The surface this binder covers is a patch of two helices, a connecting loop and the nearby N-terminal tail, where hydrophobic side chains lie among charged and polar ones. It belongs to a DUF4398 domain-containing protein from Ectothiorhodosinus mongolicus.

The target sequence: MTAPVQEMSNARQTIQAARDAGAKTHAPEMLEQAEQLLQQASQELEEGDYISARNSALKAKQEAIQARQNALQKKQNE

The starting design, a 67-residue minibinder: SLFVALSPEDQAEFDDFVSAGLEERLAAGGLPGVTEDDLPNLSDEDTKIANRVFDTALEKFKALKAQ

A model of the two together, with the target as the first chain:
């Protein structure tokens, strides 16, 4: 099973890839949602809510993947 | 929480410890038939139960390390 800390690290890397793809410009709401979910995961882990933290980190990663994809498609159509 | 106080090596060891027999741990805590793949899709109530299962496993892990 992927631990919360590892899943948060995965989400952080995916958020950075989304930023590198231009998501701050092209998919800012998705990027912001991903960052909020990662922050929520961190708070949940500090409170001892391990499953909640793992799930929030997974959702952060999924949102960042979508933000990256949208940013890449927008750059391709420019 | 007790998990974040562990060293990175102990955090990884705990993940292996809790993952061994995860489905039996969940069943004993009140979630029979729940697998790892079900965890992201649990209701809020079942997520609370799963969190308690992990807390119990962490206490046992720390007790075993103290022996």
């Amino acid at each position: 099973m992927t631990a919360p800390v590892q899943e948060m690290s995965n989400a952080r890397q995916t958020i950075q890839a989304a930023r590198d793809a231009g998501a701050k410009t092209h998919a800012p709401e998705m990027l912001e949602q991903a960052e909020q979910l990662l922050q929520q995961a961190s708070q949940e882990l500090e409170e001892g809510d391990y499953i909640s933290a793992r799930n929030s980190a997974l959702k952060a990663k999924q949102e960042a993947i979508q933000a990256r994809q949208n940013a890449l498609q927008k750059k391709q159509n420019e | 929480s007790l998990f974040v106080a562990l060293s990175p090596e102990d955090q990884a060891e705990f993940d292996d410890f809790v993952s061994a027999g995860l489905e039996e741990r969940l069943a004993a805590g009140g979630l029979p038939g729940v697998t790892e793949d079900d965890l992201p899709n649990l209701s809020d109530e079942d997520t609370k139960i799963a969190n308690r299962v992990f807390d119990t496993a962490l206490e046992k892990f720390k007790a075993l390390k103290a022996q």

Every structure and change in binding here is a computed prediction, not a measurement. All mutations are in the binder, and each mutant is built on and compared with the incumbent, the best design so far.

Does Leu58 to Ile undermine what the starting design already does well? No, it builds on it, improving predicted binding. Leu58, in the binder's third helix, has no lasting contact with the target, whereas isoleucine rests against target Tyr50. Branching nearer the backbone may present a better surface to that ring. This mutant becomes the incumbent.

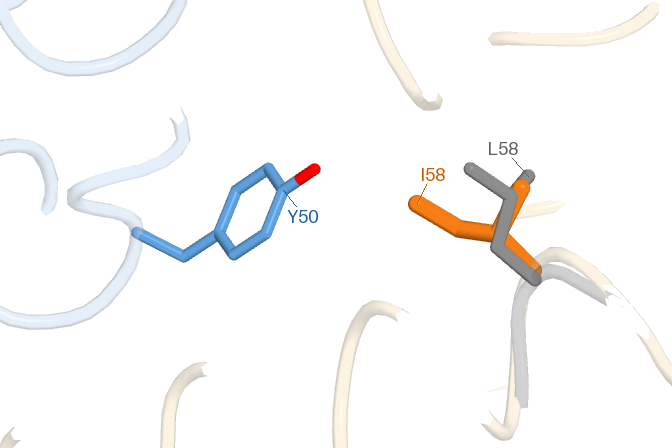
Leu58 to Ile beside target Tyr50, with the old side chain gray, the new one orange and the target's residues blue. The close-ups each come from a single predicted structure, whose polar contacts are dashed; the text counts only contacts that most of the models share.

Do Thr35 to Met and Glu36 to Phe make this a better binder? No, a far worse one by prediction, with no reliable bound arrangement. Loop residue Thr35 only grazes target Met1, but Glu36, in the second helix, forms a salt bridge with target Arg54 and hydrogen bonds to target Thr2. Phenylalanine's side chain can do neither, a likely cause, although the two mutations are not separated.

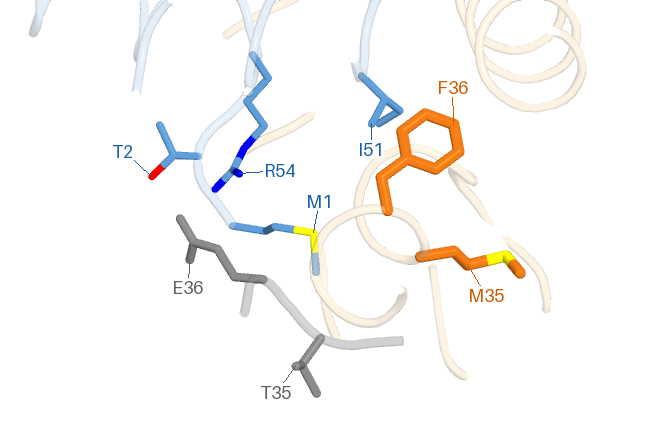
Thr35 to Met and Glu36 to Phe, with target Met1, Thr2, Ile51 and Arg54.

Up, down or flat: how do Phe17 to Tyr and Leu64 to Glu affect predicted binding? Up. These positions, in the first and third helices, have no steady target partner before or after. Elsewhere, binder Phe14 and Asp15 pick up contacts with target Tyr50, so the benefit may be indirect. Both mutations are carried forward.

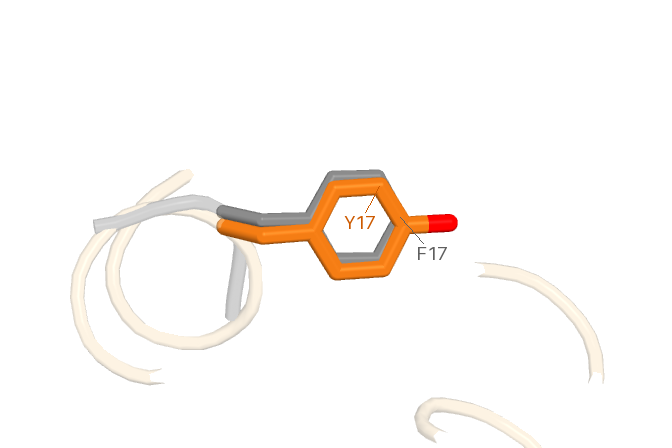
Phe17 to Tyr, with no target residue near enough to draw.

Does Asp15 to Ser undermine the incumbent? Yes, modelled binding weakens. From the first helix, Asp15 lies against target Ala3 and hydrogen bonds to target Tyr50. Serine only brushes these and target Met1, probably because it is too short to keep the same hold. The incumbent stays.

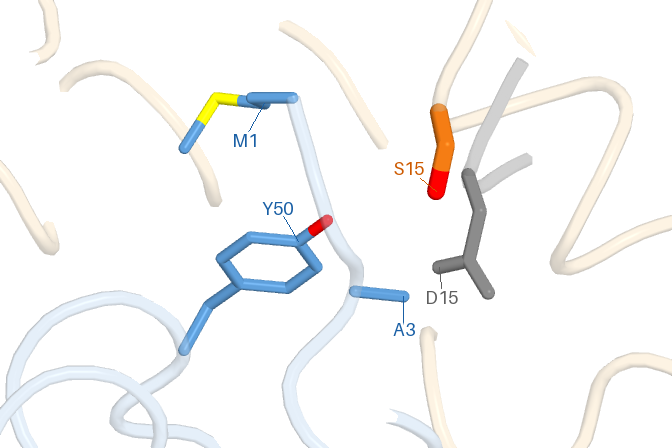
Asp15 to Ser, with target Met1, Ala3 and Tyr50.

Does Asp15 to Ser with Glu59 to Leu make a better binder? No, it is predicted to make a worse one. Ser15 again gives up the hydrogen bond to target Tyr50, and binder Phe14 also leaves that ring. Position 59, in the third helix, makes no sustained target contact as either residue. Neither mutation is kept.

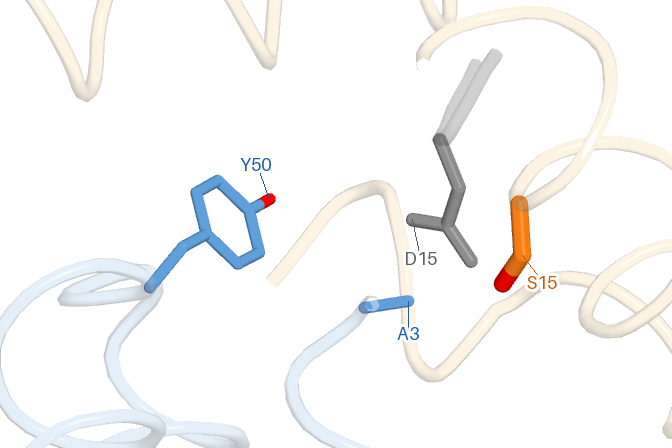
Asp15 to Ser, with target Ala3 and Tyr50.

Is computed binding up, down or flat with Ala5 to Glu and Asp15 to Ser? Up. Ser15 still only skims the target, while binder Phe3 gains target Ala3 and binder Val18 gains target Met1. Since serine alone does worse on the same background, the credit goes to Glu5. It sits in the binder's opening loop with no steady target contact, so the reason is unclear. The new incumbent carries both.

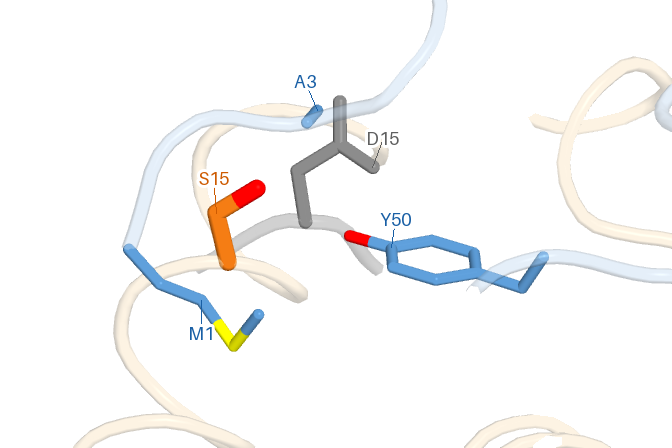
Asp15 to Ser, shown with target Met1, Ala3 and Tyr50.

Do Asp16 to Ala, Ile49 to Thr and Glu59 to Leu undermine what the incumbent does well? Yes, predicted binding falls sharply. None of these positions, in the first and third helices, holds the target before or after. Yet the binder shifts, parting its Phe14 from target Tyr50 and its Val18 from target Met1. An effect on the binder's own shape is possible. The mutant is dropped.

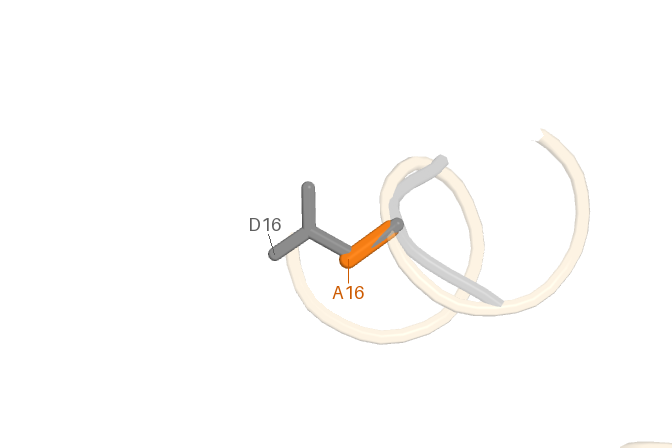
Asp16 to Ala, with no target residue close enough to show.

Do Glu36 to Met, Leu39 to Gln and Ala50 to Glu improve the binder? No, it is expected to be much worse, and no dependable complex emerges. In the incumbent, Glu36 pairs with target Arg54, the Leu39 backbone bonds to target Asn55, and third-helix Ala50 sits against target Ile51. Losing the salt bridge, making position 39 polar or putting a charge beside isoleucine could each hurt. None is retained.

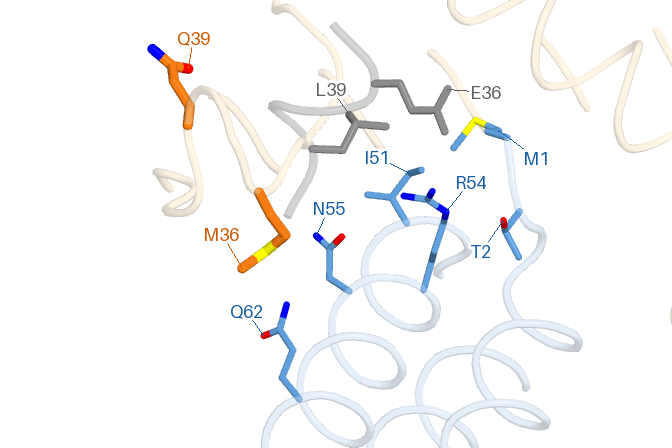
Glu36 to Met and Leu39 to Gln, with target residues including Met1, Ile51, Arg54 and Asn55.

Up, down or flat: where do Phe3 to Val, Asn51 to His and Ile58 to Trp send modelled binding? Far down, leaving the binder's placement uncertain. The incumbent's Phe3 covers target Ala3, Val5 and Tyr50, its third-helix Asn51 hydrogen bonds to the backbone of target Ile51 and Ser52, and its Ile58 now just grazes target Tyr50. Valine may cover too little, histidine may misalign those bonds, or tryptophan may crowd the site. The incumbent stands.

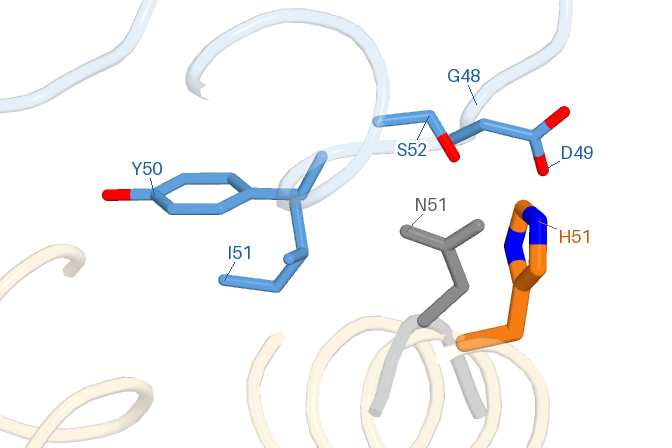
Asn51 to His, with the target stretch from Gly48 to Ser52.

Do Asp16 to Ala and Gly21 to Asn undercut the incumbent? Yes, severely, according to the prediction. Neither first-helix position engages the target in either form, though binder Phe3, Phe14 and Val18 lose the same contacts as in the earlier Ala16 mutant. That repetition casts suspicion on the shared mutation without explaining its effect. The pair is discarded.

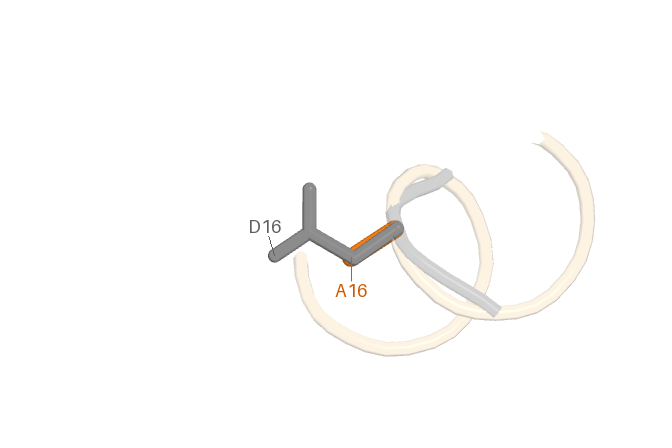
Asp16 to Ala, with no target residue within drawing range.

Do Asp16 to Ala and Leu22 to Phe make a better binder? No, the computed result is far worse, with no trustworthy binding position. In the incumbent, first-helix Leu22 leans on target Met1, and Asp16 has no regular target partner. A larger ring could disturb the fit, but Ala16 is again the common thread. The incumbent is unchanged.

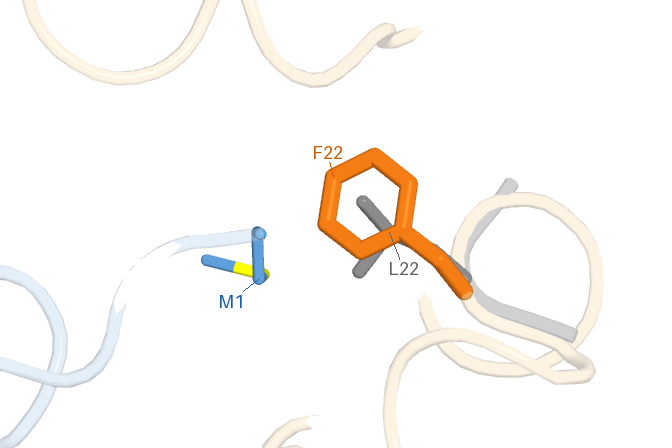
Leu22 to Phe beside target Met1.

Does predicted binding go up, go down or stay flat with Val18 to Ile, Gly21 to Asn and Leu22 to Phe? Up. The binder shifts, and Phe22 spans target Met1 and Ile51, where leucine reaches only the former. Ile18 trades valine's contact with target Met1 for a faint one with target Ala3, and position 21 still has no steady partner. The broader hydrophobic ring may help, though it is not tested alone. All three are kept, and since Asn21 and Phe22 are tolerated here, Ala16 looks likelier to explain the earlier losses.

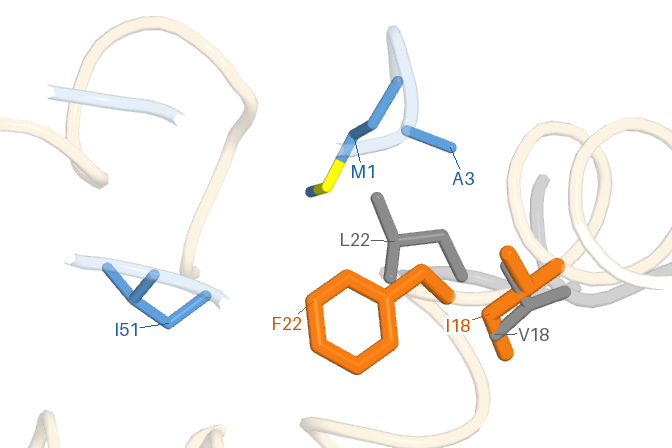
Val18 to Ile and Leu22 to Phe, with target Met1, Ala3 and Ile51.

Do Glu23 to Asp and Asn51 to Gln undermine the incumbent? Yes, expected binding drops steeply, and the complex cannot be modelled reliably. Beforehand, first-helix Glu23 touches target Met1, while Asn51 nestles against target Asp49 and bonds to the backbone of target Tyr50 and Ile51. Both mutations preserve chemistry but alter length, suggesting that reach matters at one or both sites. Neither is adopted.

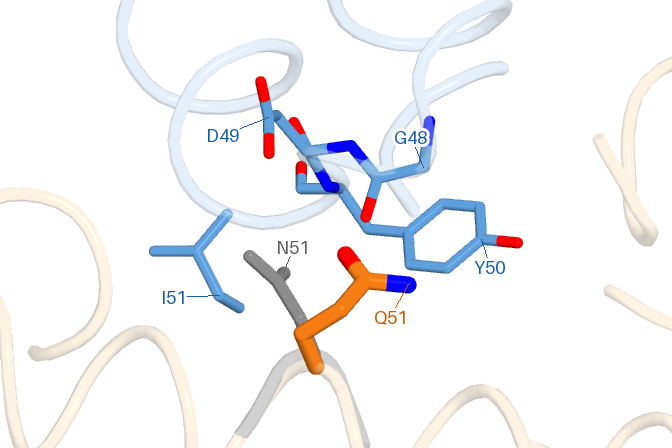
Asn51 to Gln, with target Gly48, Asp49, Tyr50 and Ile51.

Is the binder better for Phe3 to Trp, Asp16 to Thr and Ala50 to Val? No, it is predicted to be far worse. Trp3 keeps phenylalanine's contacts with target Val5, Leu45 and Tyr50, and Val50 still meets target Ile51. Thr16, however, loses the hydrogen bond that Asp16 now makes to target Gln6. That loss may matter, as may extra bulk at the other sites. The incumbent remains.

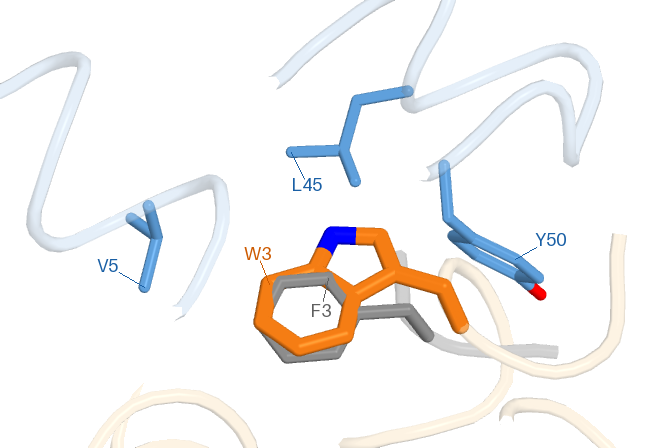
Phe3 to Trp, with target Val5, Leu45 and Tyr50.

Up, down or flat: what does Phe3 to Tyr do to computed binding? Down. The ring still lies on target Val5, Leu45 and Tyr50, but the residue's backbone hydrogen bond to that tyrosine disappears, and binder Ser15 and Asp16 lose target Gln6. The added hydroxyl may suit this hydrophobic spot poorly and nudge the binder. Phe3 stays.

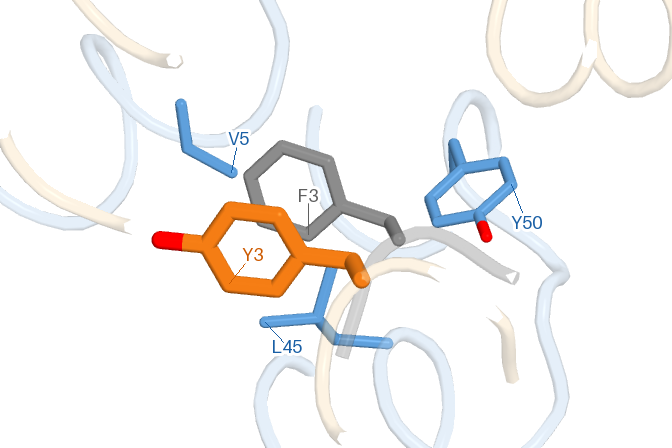
Phe3 to Tyr, with target Val5, Leu45 and Tyr50.

Do Ile18 to Trp, Thr47 to Ile and Lys60 to Ala undermine the incumbent's strengths? No, they build on them, raising predicted binding. Where Ile18 hardly reaches target Ala3, tryptophan lies across target Thr2 and Ala3. In the third helix, Ile47 keeps threonine's contact with target Ile51 but offers a wholly nonpolar side chain, while position 60 stays off the interface. Better hydrophobic coverage is a plausible cause, though no mutation is isolated. All three are kept.

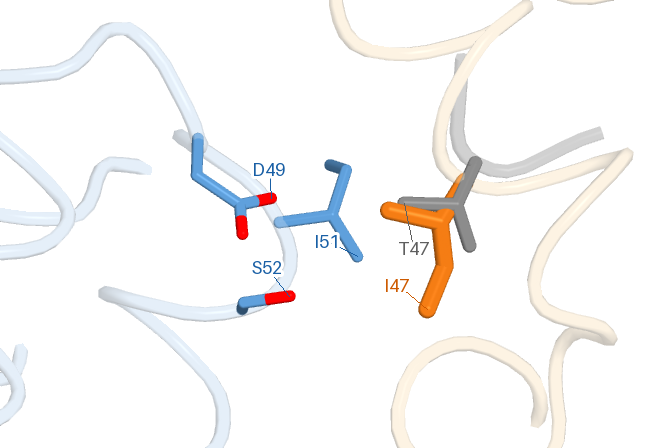
Thr47 to Ile, with target Asp49, Ile51 and Ser52.

This mutant is the best design overall, predicted to bind far better than the start: SLFVELSPEDQAEFSDYWSANFEERLAAGGLPGVTEDDLPNLSDEDIKIANRVFDTAIEAFKAEKAQ

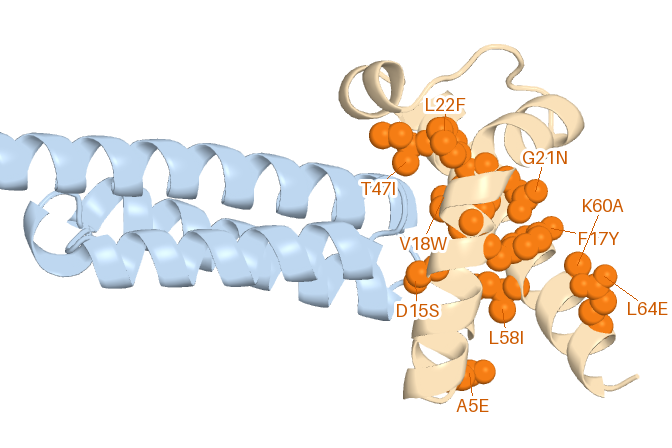
The final complex, with the target pale blue, the binder pale orange and side chains that differ from the start as orange spheres.

What does this target want from a binder? The predictions favor hydrophobic cover around precisely placed polar groups. The cover comes from binder Phe3 on target Val5, Leu45 and Tyr50, binder Phe54 on target Pro4 and Tyr50, and binder Ile47 and Ala50 on target Ile51, with aromatic residues at binder positions 18 and 22 against the target's N-terminal tail. The polar anchors are binder Glu36 at target Arg54, binder Asn51 at the backbone of target Tyr50 and Ile51, and binder Asp16 at target Gln6. Glu5 in the binder is also favored, despite lacking a steady contact.

The predictions disfavor tyrosine at binder position 3, and serine at 15 when introduced without Glu5. Every mutant replacing binder Asp16, Glu36 or Asn51 is computed to be far worse. Those replacements always come with other mutations, so individual blame is uncertain, but all three residues are safest left in place.